The starting design is a helical minibinder of 78 residues, set against the ribonuclease VapC from Verrucomicrobiota. Every structure and binding outcome here comes from calculation, not experiment.

Target sequence: MPASPVLADSSYYIRLLRQGQDPLRALAAAAATRDLAVCGVIRCEVGRALRPERVRQRFHAAWDVMINVPTDNRLWQDAEQTLWELDRSGITIPLTDAVIGCCARRIGAVVLTYDHHFSHIPGIRATEELL

Starting binder: QDLERRFFRALERMNLTPEERRRFEERFERIAREHPDIFEELADDPGGFERLVRILIEGGDPDVLFFIQVIRAILRER

Structure prediction before any mutation:
Amino acid sequence: MPASPVLADSSYYIRLLRQGQDPLRALAAAAATRDLAVCGVIRCEVGRALRPERVRQRFHAAWDVMINVPTDNRLWQDAEQTLWELDRSGITIPLTDAVIGCCARRIGAVVLTYDHHFSHIPGIRATEELL
Amino acid sequence: QDLERRFFRALERMNLTPEERRRFEERFERIAREHPDIFEELADDPGGFERLVRILIEGGDPDVLFFIQVIRAILRER
């Protein structure tokens, strides 16, 4: 049985970059046996901070060959419903986390993240470390 | 069949940008020079991919994730 895909969210990339670490190298061992995934929100949030162009091209190359989860109208509807239900329960999460969580849910991916908001999203698994 | 020909055909289907293709080809040519039996190892032995992954990670190449993903995708195209 193949292992679930891994979707590393923006916080995983950004925290490692802020610590002077390379998130692409950190994901390398997992990529040997698991599919990696990404979505447009993550590409935007991480990509907007990348410098210089050579570094941007490295991230683009790695993302281009991942599973790119589309954020179609159905995905946006799922995110809106998720946010609505959480708000009724007194739980506020960012729109971007809801979209990312819905992307992971759509493909059955584990969310690799340092962001605790993902623990509130129904039907997903979130972790700070891969086994 | 010529495994090299199948390999490049699979690479064409991956929608790589011209720069991504060039980077992969340059790195792969270097690997092939350093490990001239790499195509035979990948074709005949699941352990060949594991060995290639270790070579890439230990080499410290900043594009290691990209290369692992491309090669993994190509091997699935068999």

The binder's fourth and fifth helices lie against a nonpolar target surface that includes Ala28, Ala31 and Ala32, and binder Leu65 reaches target Leu24, Leu27 and Leu36. Salt bridges flank this patch: binder Asp63 pairs with target Arg58, and binder Arg72 and Arg76 with target Asp35.

Substitutions are always in the binder. Each mutant is made from and compared with the template, the best design so far.

## Positions 60 and 64

With lysine in place of Gly60 and arginine in place of Val64, predicted affinity falls sharply. Val64 rests on target Arg25 and Ala28, while Gly60 grazes Arg25. The mutant has no reliable placement, possibly because both new positive charges would sit near that arginine.

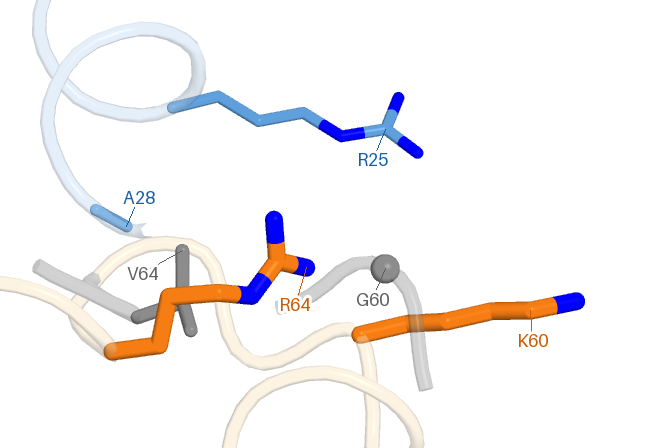
Arg64 and Lys60 with target Arg25 and Ala28; old side chains are gray, new ones orange and target residues blue. These views use one predicted model apiece and draw its polar contacts as dashes; the text counts only contacts that most of the models share.

## Positions 61 and 68

Arginine in place of Asp61, with methionine in place of Ile68, is strongly disfavored by the calculation. In the template, Asp61 makes a backbone hydrogen bond with target Arg25, and Ile68 covers target Ala28 and Ala31. The mutant's position is uncertain, but charge repulsion or looser packing could be responsible.

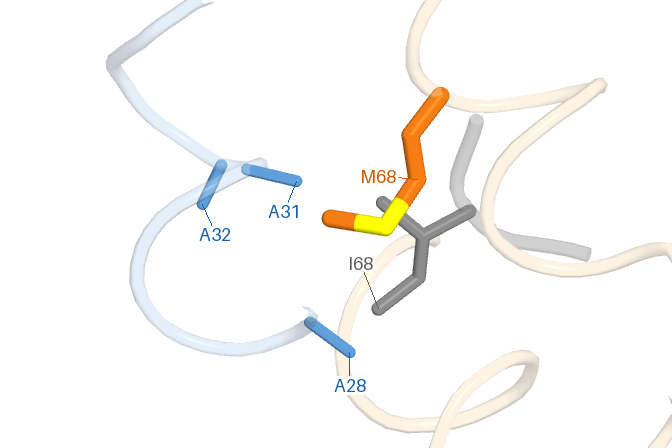
Methionine in place of Ile68, with target Ala28, Ala31 and Ala32.

## Positions 19, 62 and 69

This mutant has arginine in place of Glu19, glutamine in place of Pro62 and arginine in place of Gln69. It is predicted to be very damaging, and no dependable complex emerges. Glu19 is peripheral, but Pro62 lies against target Arg58 and Gln69 hydrogen-bonds to the backbone of target Ala62. Losing the proline may also loosen its loop.

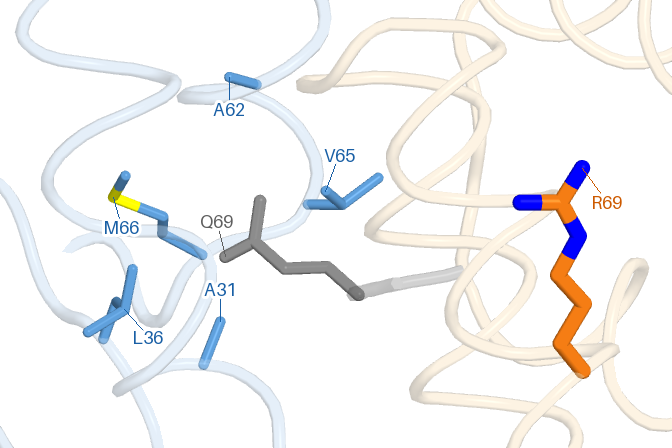
Arg69, overlaid on the template's pose, with target Ala31, Leu36, Ala62, Val65 and Met66.

## Positions 66 and 69

Tyrosine in place of Phe66 and asparagine in place of Gln69 bring a large fall in predicted affinity. Both original residues touch target Val65, and Phe66 also meets target Ala61. The added hydroxyl or the shorter amide may fit poorly, though the model is too uncertain to say which.

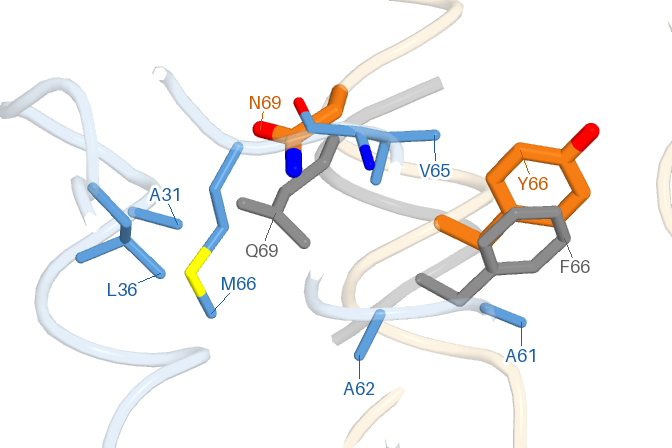
Asn69 and Tyr66, with target residues including Ala61, Ala62 and Val65.

## Positions 19, 20 and 65

Serine in place of Glu19, isoleucine in place of Glu20 and arginine in place of Leu65 are heavily disfavored, leaving no credible pose. The mutant removes Glu20's negative charge from beside target Asp64, but arginine would bring a charge among the target leucines around Leu65. That burial seems the likeliest cost.

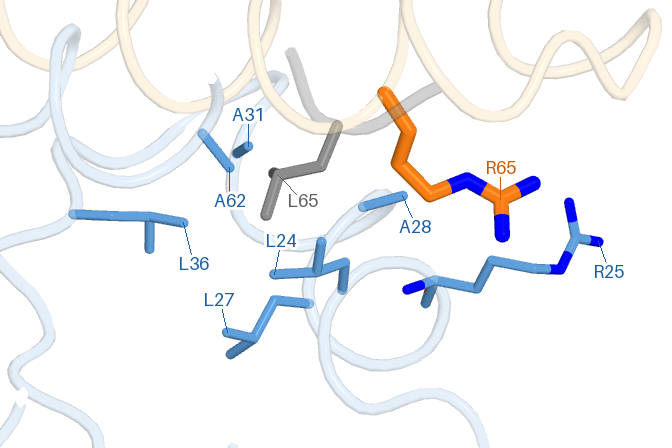
Arg65, superposed on the template's pose, with target residues including Leu24, Leu27 and Leu36.

## Position 64

Alanine in place of Val64 is predicted to be advantageous. It only brushes target Ala28, where valine touched both Arg25 and Ala28, and binder Asp61 loses its hydrogen bond. However, binder Leu65 now reaches target Ala28, binder Phe24 meets target Ala61, and binder Glu20 contacts target Gln57 and no longer sits close to target Asp64. The smaller side chain may let the helix settle better. This mutant becomes the template.

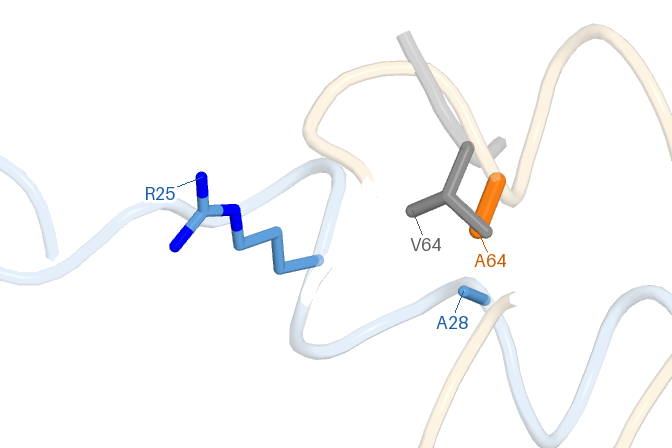
Alanine in place of Val64, with target Arg25 and Ala28.

## Positions 63, 65 and 74

Predicted affinity drops steeply with asparagine in place of Asp63, phenylalanine in place of Leu65 and valine in place of Ile74. Neutral asparagine cannot keep the salt bridge to target Arg58, the ring must fit where leucine sat, and Ile74 has no lasting target contact. With no trustworthy pose, these effects cannot be separated.

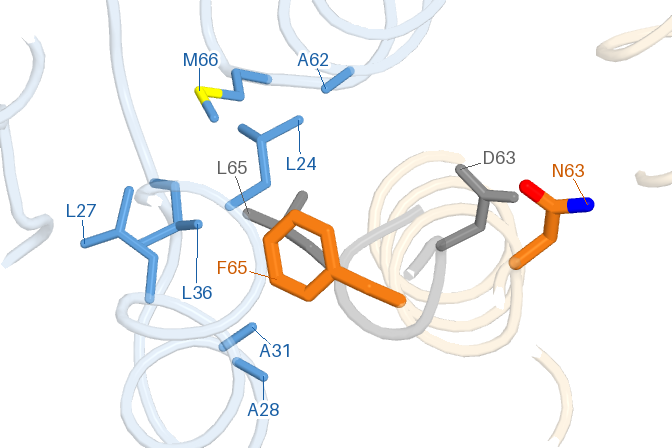
Phe65 and Asn63, with target residues including Leu24, Leu27 and Leu36.

## Positions 42, 49 and 66

The calculation favors methionine in place of Leu42, tyrosine in place of Phe49 and threonine in place of Phe66. Tyr49 still covers target Ala32 and adds a hydrogen bond to its backbone. Thr66 keeps target Val65 but releases Ala61, and position 42 stays off the interface. Binder Gln69 gains hydrogen bonds to the backbone of target Ala31, Arg34 and Leu36, which may outweigh some lost packing nearby. All three substitutions are carried forward.

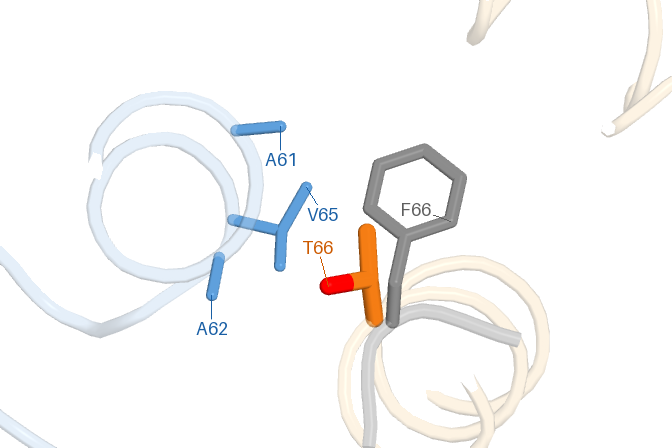
Threonine in place of Phe66, with target Ala61, Ala62 and Val65.

## Positions 15, 65 and 69

Tyrosine in place of Asn15, isoleucine in place of Leu65 and glutamate in place of Gln69 are predicted to be severely damaging. The mutant cannot be placed with confidence. Asn15 hardly reaches the target, but glutamate lacks Gln69's ability to donate hydrogen bonds to backbone carbonyls, and isoleucine's branching may suit the leucine-lined pocket poorly.

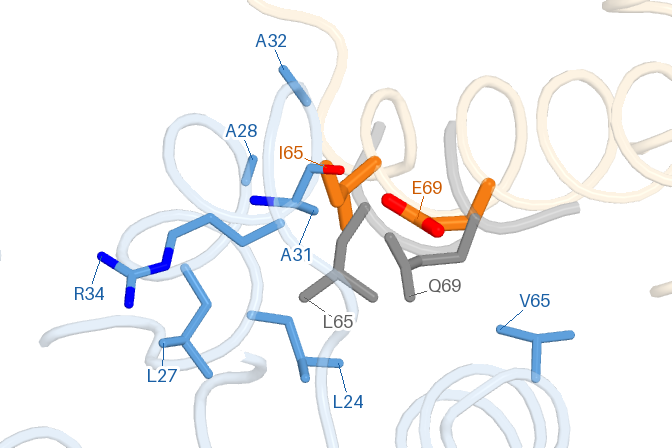
Glu69 and Ile65, laid over the template's pose, with target residues including Leu27, Ala31 and Arg34.

## Positions 64 and 72

With serine in place of Ala64 and glutamine in place of Arg72, predicted affinity falls far and the pose becomes doubtful. Ala64 makes little contact, whereas Arg72 bonds to the backbone of target Ala32, lies along Thr33 and Arg34, and pairs with Asp35. Losing its reach and charge is the more plausible cause.

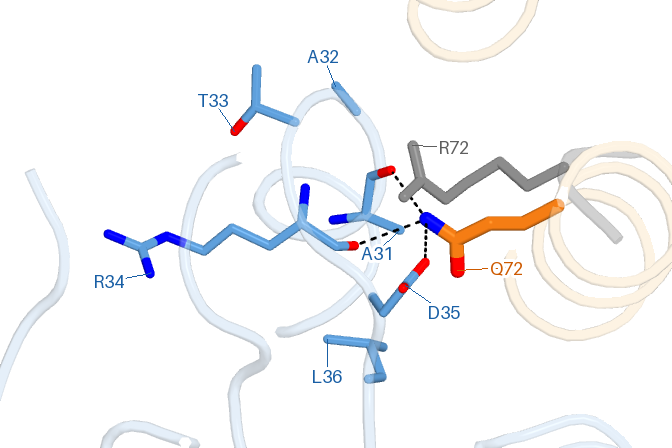
Glutamine in place of Arg72, with target residues Ala31 through Leu36.

## Positions 69 and 76

Valine in place of Gln69 and lysine in place of Arg76 are disfavored. Lys76 preserves the salt bridge to target Asp35. Val69 still touches target Val65 but cannot make glutamine's hydrogen bonds, and binder Asp63 loses its bridge to target Arg58. New packing by binder Asn15, Leu16 and Pro62 apparently does not compensate.

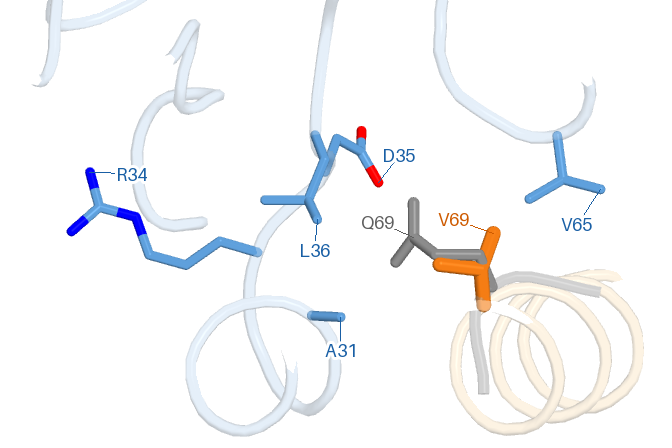
Valine in place of Gln69, with target residues including Ala31, Arg34 and Val65.

## Positions 41 and 76

Predicted affinity rises with lysine in place of Glu41 and lysine in place of Arg76. Position 76 still pairs with target Asp35, position 41 remains away from the target, and binder Ile68 regains contact with target Ala32. These small changes do not clearly explain the gain. Both lysines enter the template.

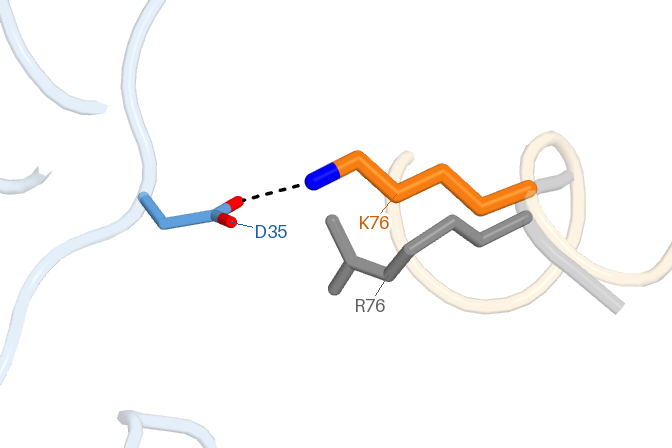
Lysine in place of Arg76, with target Asp35.

## Position 57

Leucine in place of Ile57 is predicted to be tolerated, with essentially no change. Both cover target Ala28 and Ala29, suggesting that either nonpolar shape serves. The template keeps isoleucine.

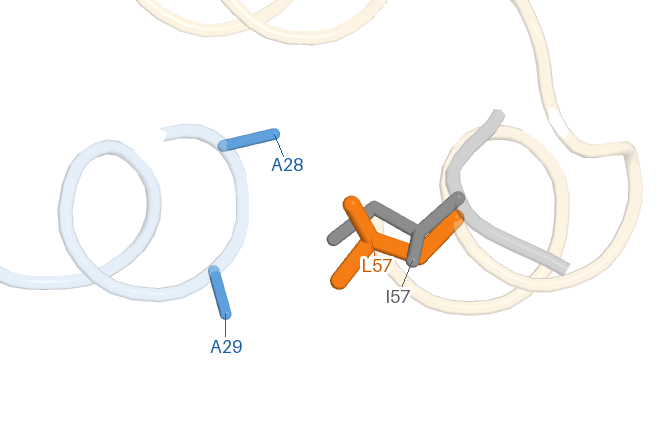
Leucine in place of Ile57, with target Ala28 and Ala29.

## Positions 16 and 38

The calculation strongly disfavors phenylalanine in place of Leu16 with aspartate in place of Ile38. Phe16 makes fuller contact with target Ala61 than leucine does, and neither residue at 38 engages the target. The contacts do not account for the loss; aspartate may disturb the binder's own fold.

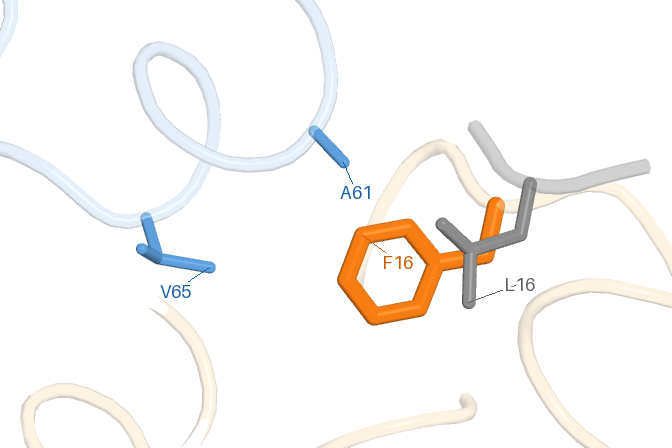
Phenylalanine in place of Leu16, with target Ala61 and Val65.

## Positions 14, 69 and 72

Leucine in place of Met14, methionine in place of Gln69 and isoleucine in place of Arg72 cause a steep fall in predicted affinity. Met14 touches target Val65, while the other two bond to the target backbone around Ala31 to Arg34. No convincing pose remains, perhaps because those bonds and Arg72's salt bridge are removed together.

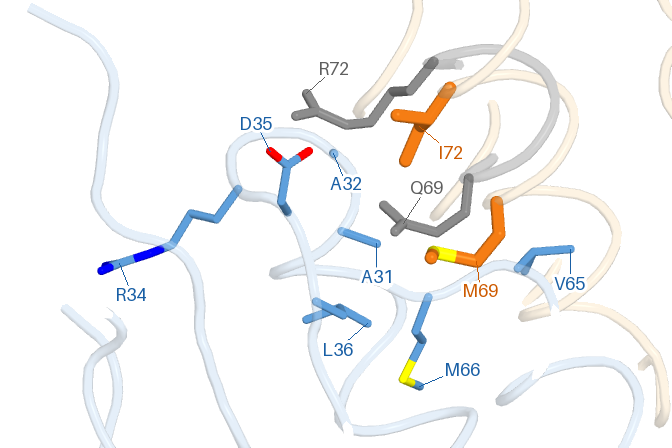
Met69 and Ile72, with target residues including Ala32, Arg34 and Asp35.

## Positions 20, 65 and 69

Tyrosine in place of Glu20, phenylalanine in place of Leu65 and valine in place of Gln69 are predicted to be advantageous. Tyr20 lies against target Gln57 and Arg58, which glutamate only skimmed. Phe65 keeps leucine's partners and adds target Ala31 and Ala62. Val69 gives up hydrogen bonds but retains target Val65. Binder Thr17 gains a hydrogen bond to target Gln57, Arg72 trades its bond to target Ala32 for one to Arg34, and Thr66 leaves target Val65.

Phe65 and Val69 each appear in an earlier disfavored mutant, so context seems to matter: the smaller valine may make room for the ring. All three substitutions are kept.

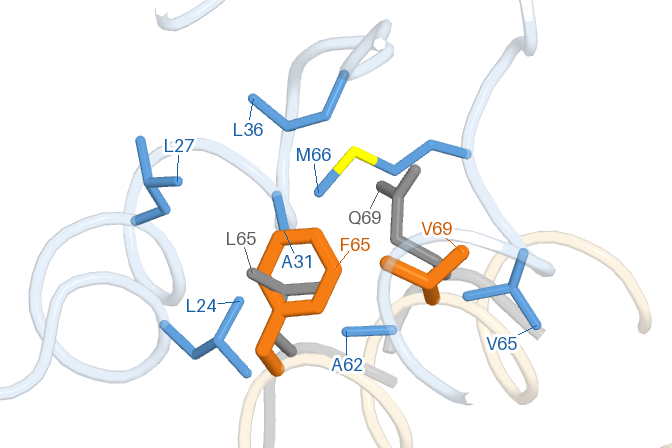
Phe65 and Val69, with target residues including Leu24, Leu27, Leu36 and Val65.

## What the target wants

That last mutant is the best overall, with a confidently modelled interface and predicted affinity far above the start.

Final binder: QDLERRFFRALERMNLTPEYRRRFEERFERIAREHPDIFEKMADDPGGYERLVRILIEGGDPDAFTFIVVIRAILKER

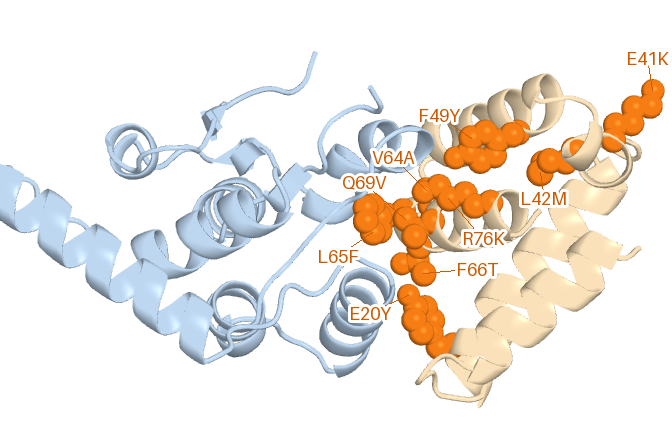
The whole final complex, with the target pale blue, the binder pale orange and side chains that differ from the start as orange spheres.

The predictions favor a nonpolar center. Binder position 65 takes leucine, or phenylalanine alongside Tyr20 and Val69, to fill the pocket around target Leu24, Leu27 and Leu36. Aliphatic side chains at binder positions 53, 57 and 68 cover the target's alanines, with small alanine preferred to valine at 64. Position 69 takes hydrogen-bonding glutamine or, in the final combination, compact valine.

At the edges, the favored design sets Tyr49 against target Ala32, and Tyr20, Pro62 and Asp63 against target Arg58. Arg72 and a positive charge at 76 face target Asp35.

The calculations argue against new positive charges near target Arg25, charged residues at binder positions 65 or 69, and removing Asp63 or Arg72. Each warning rests on mutants with several substitutions, so individual effects remain inferred.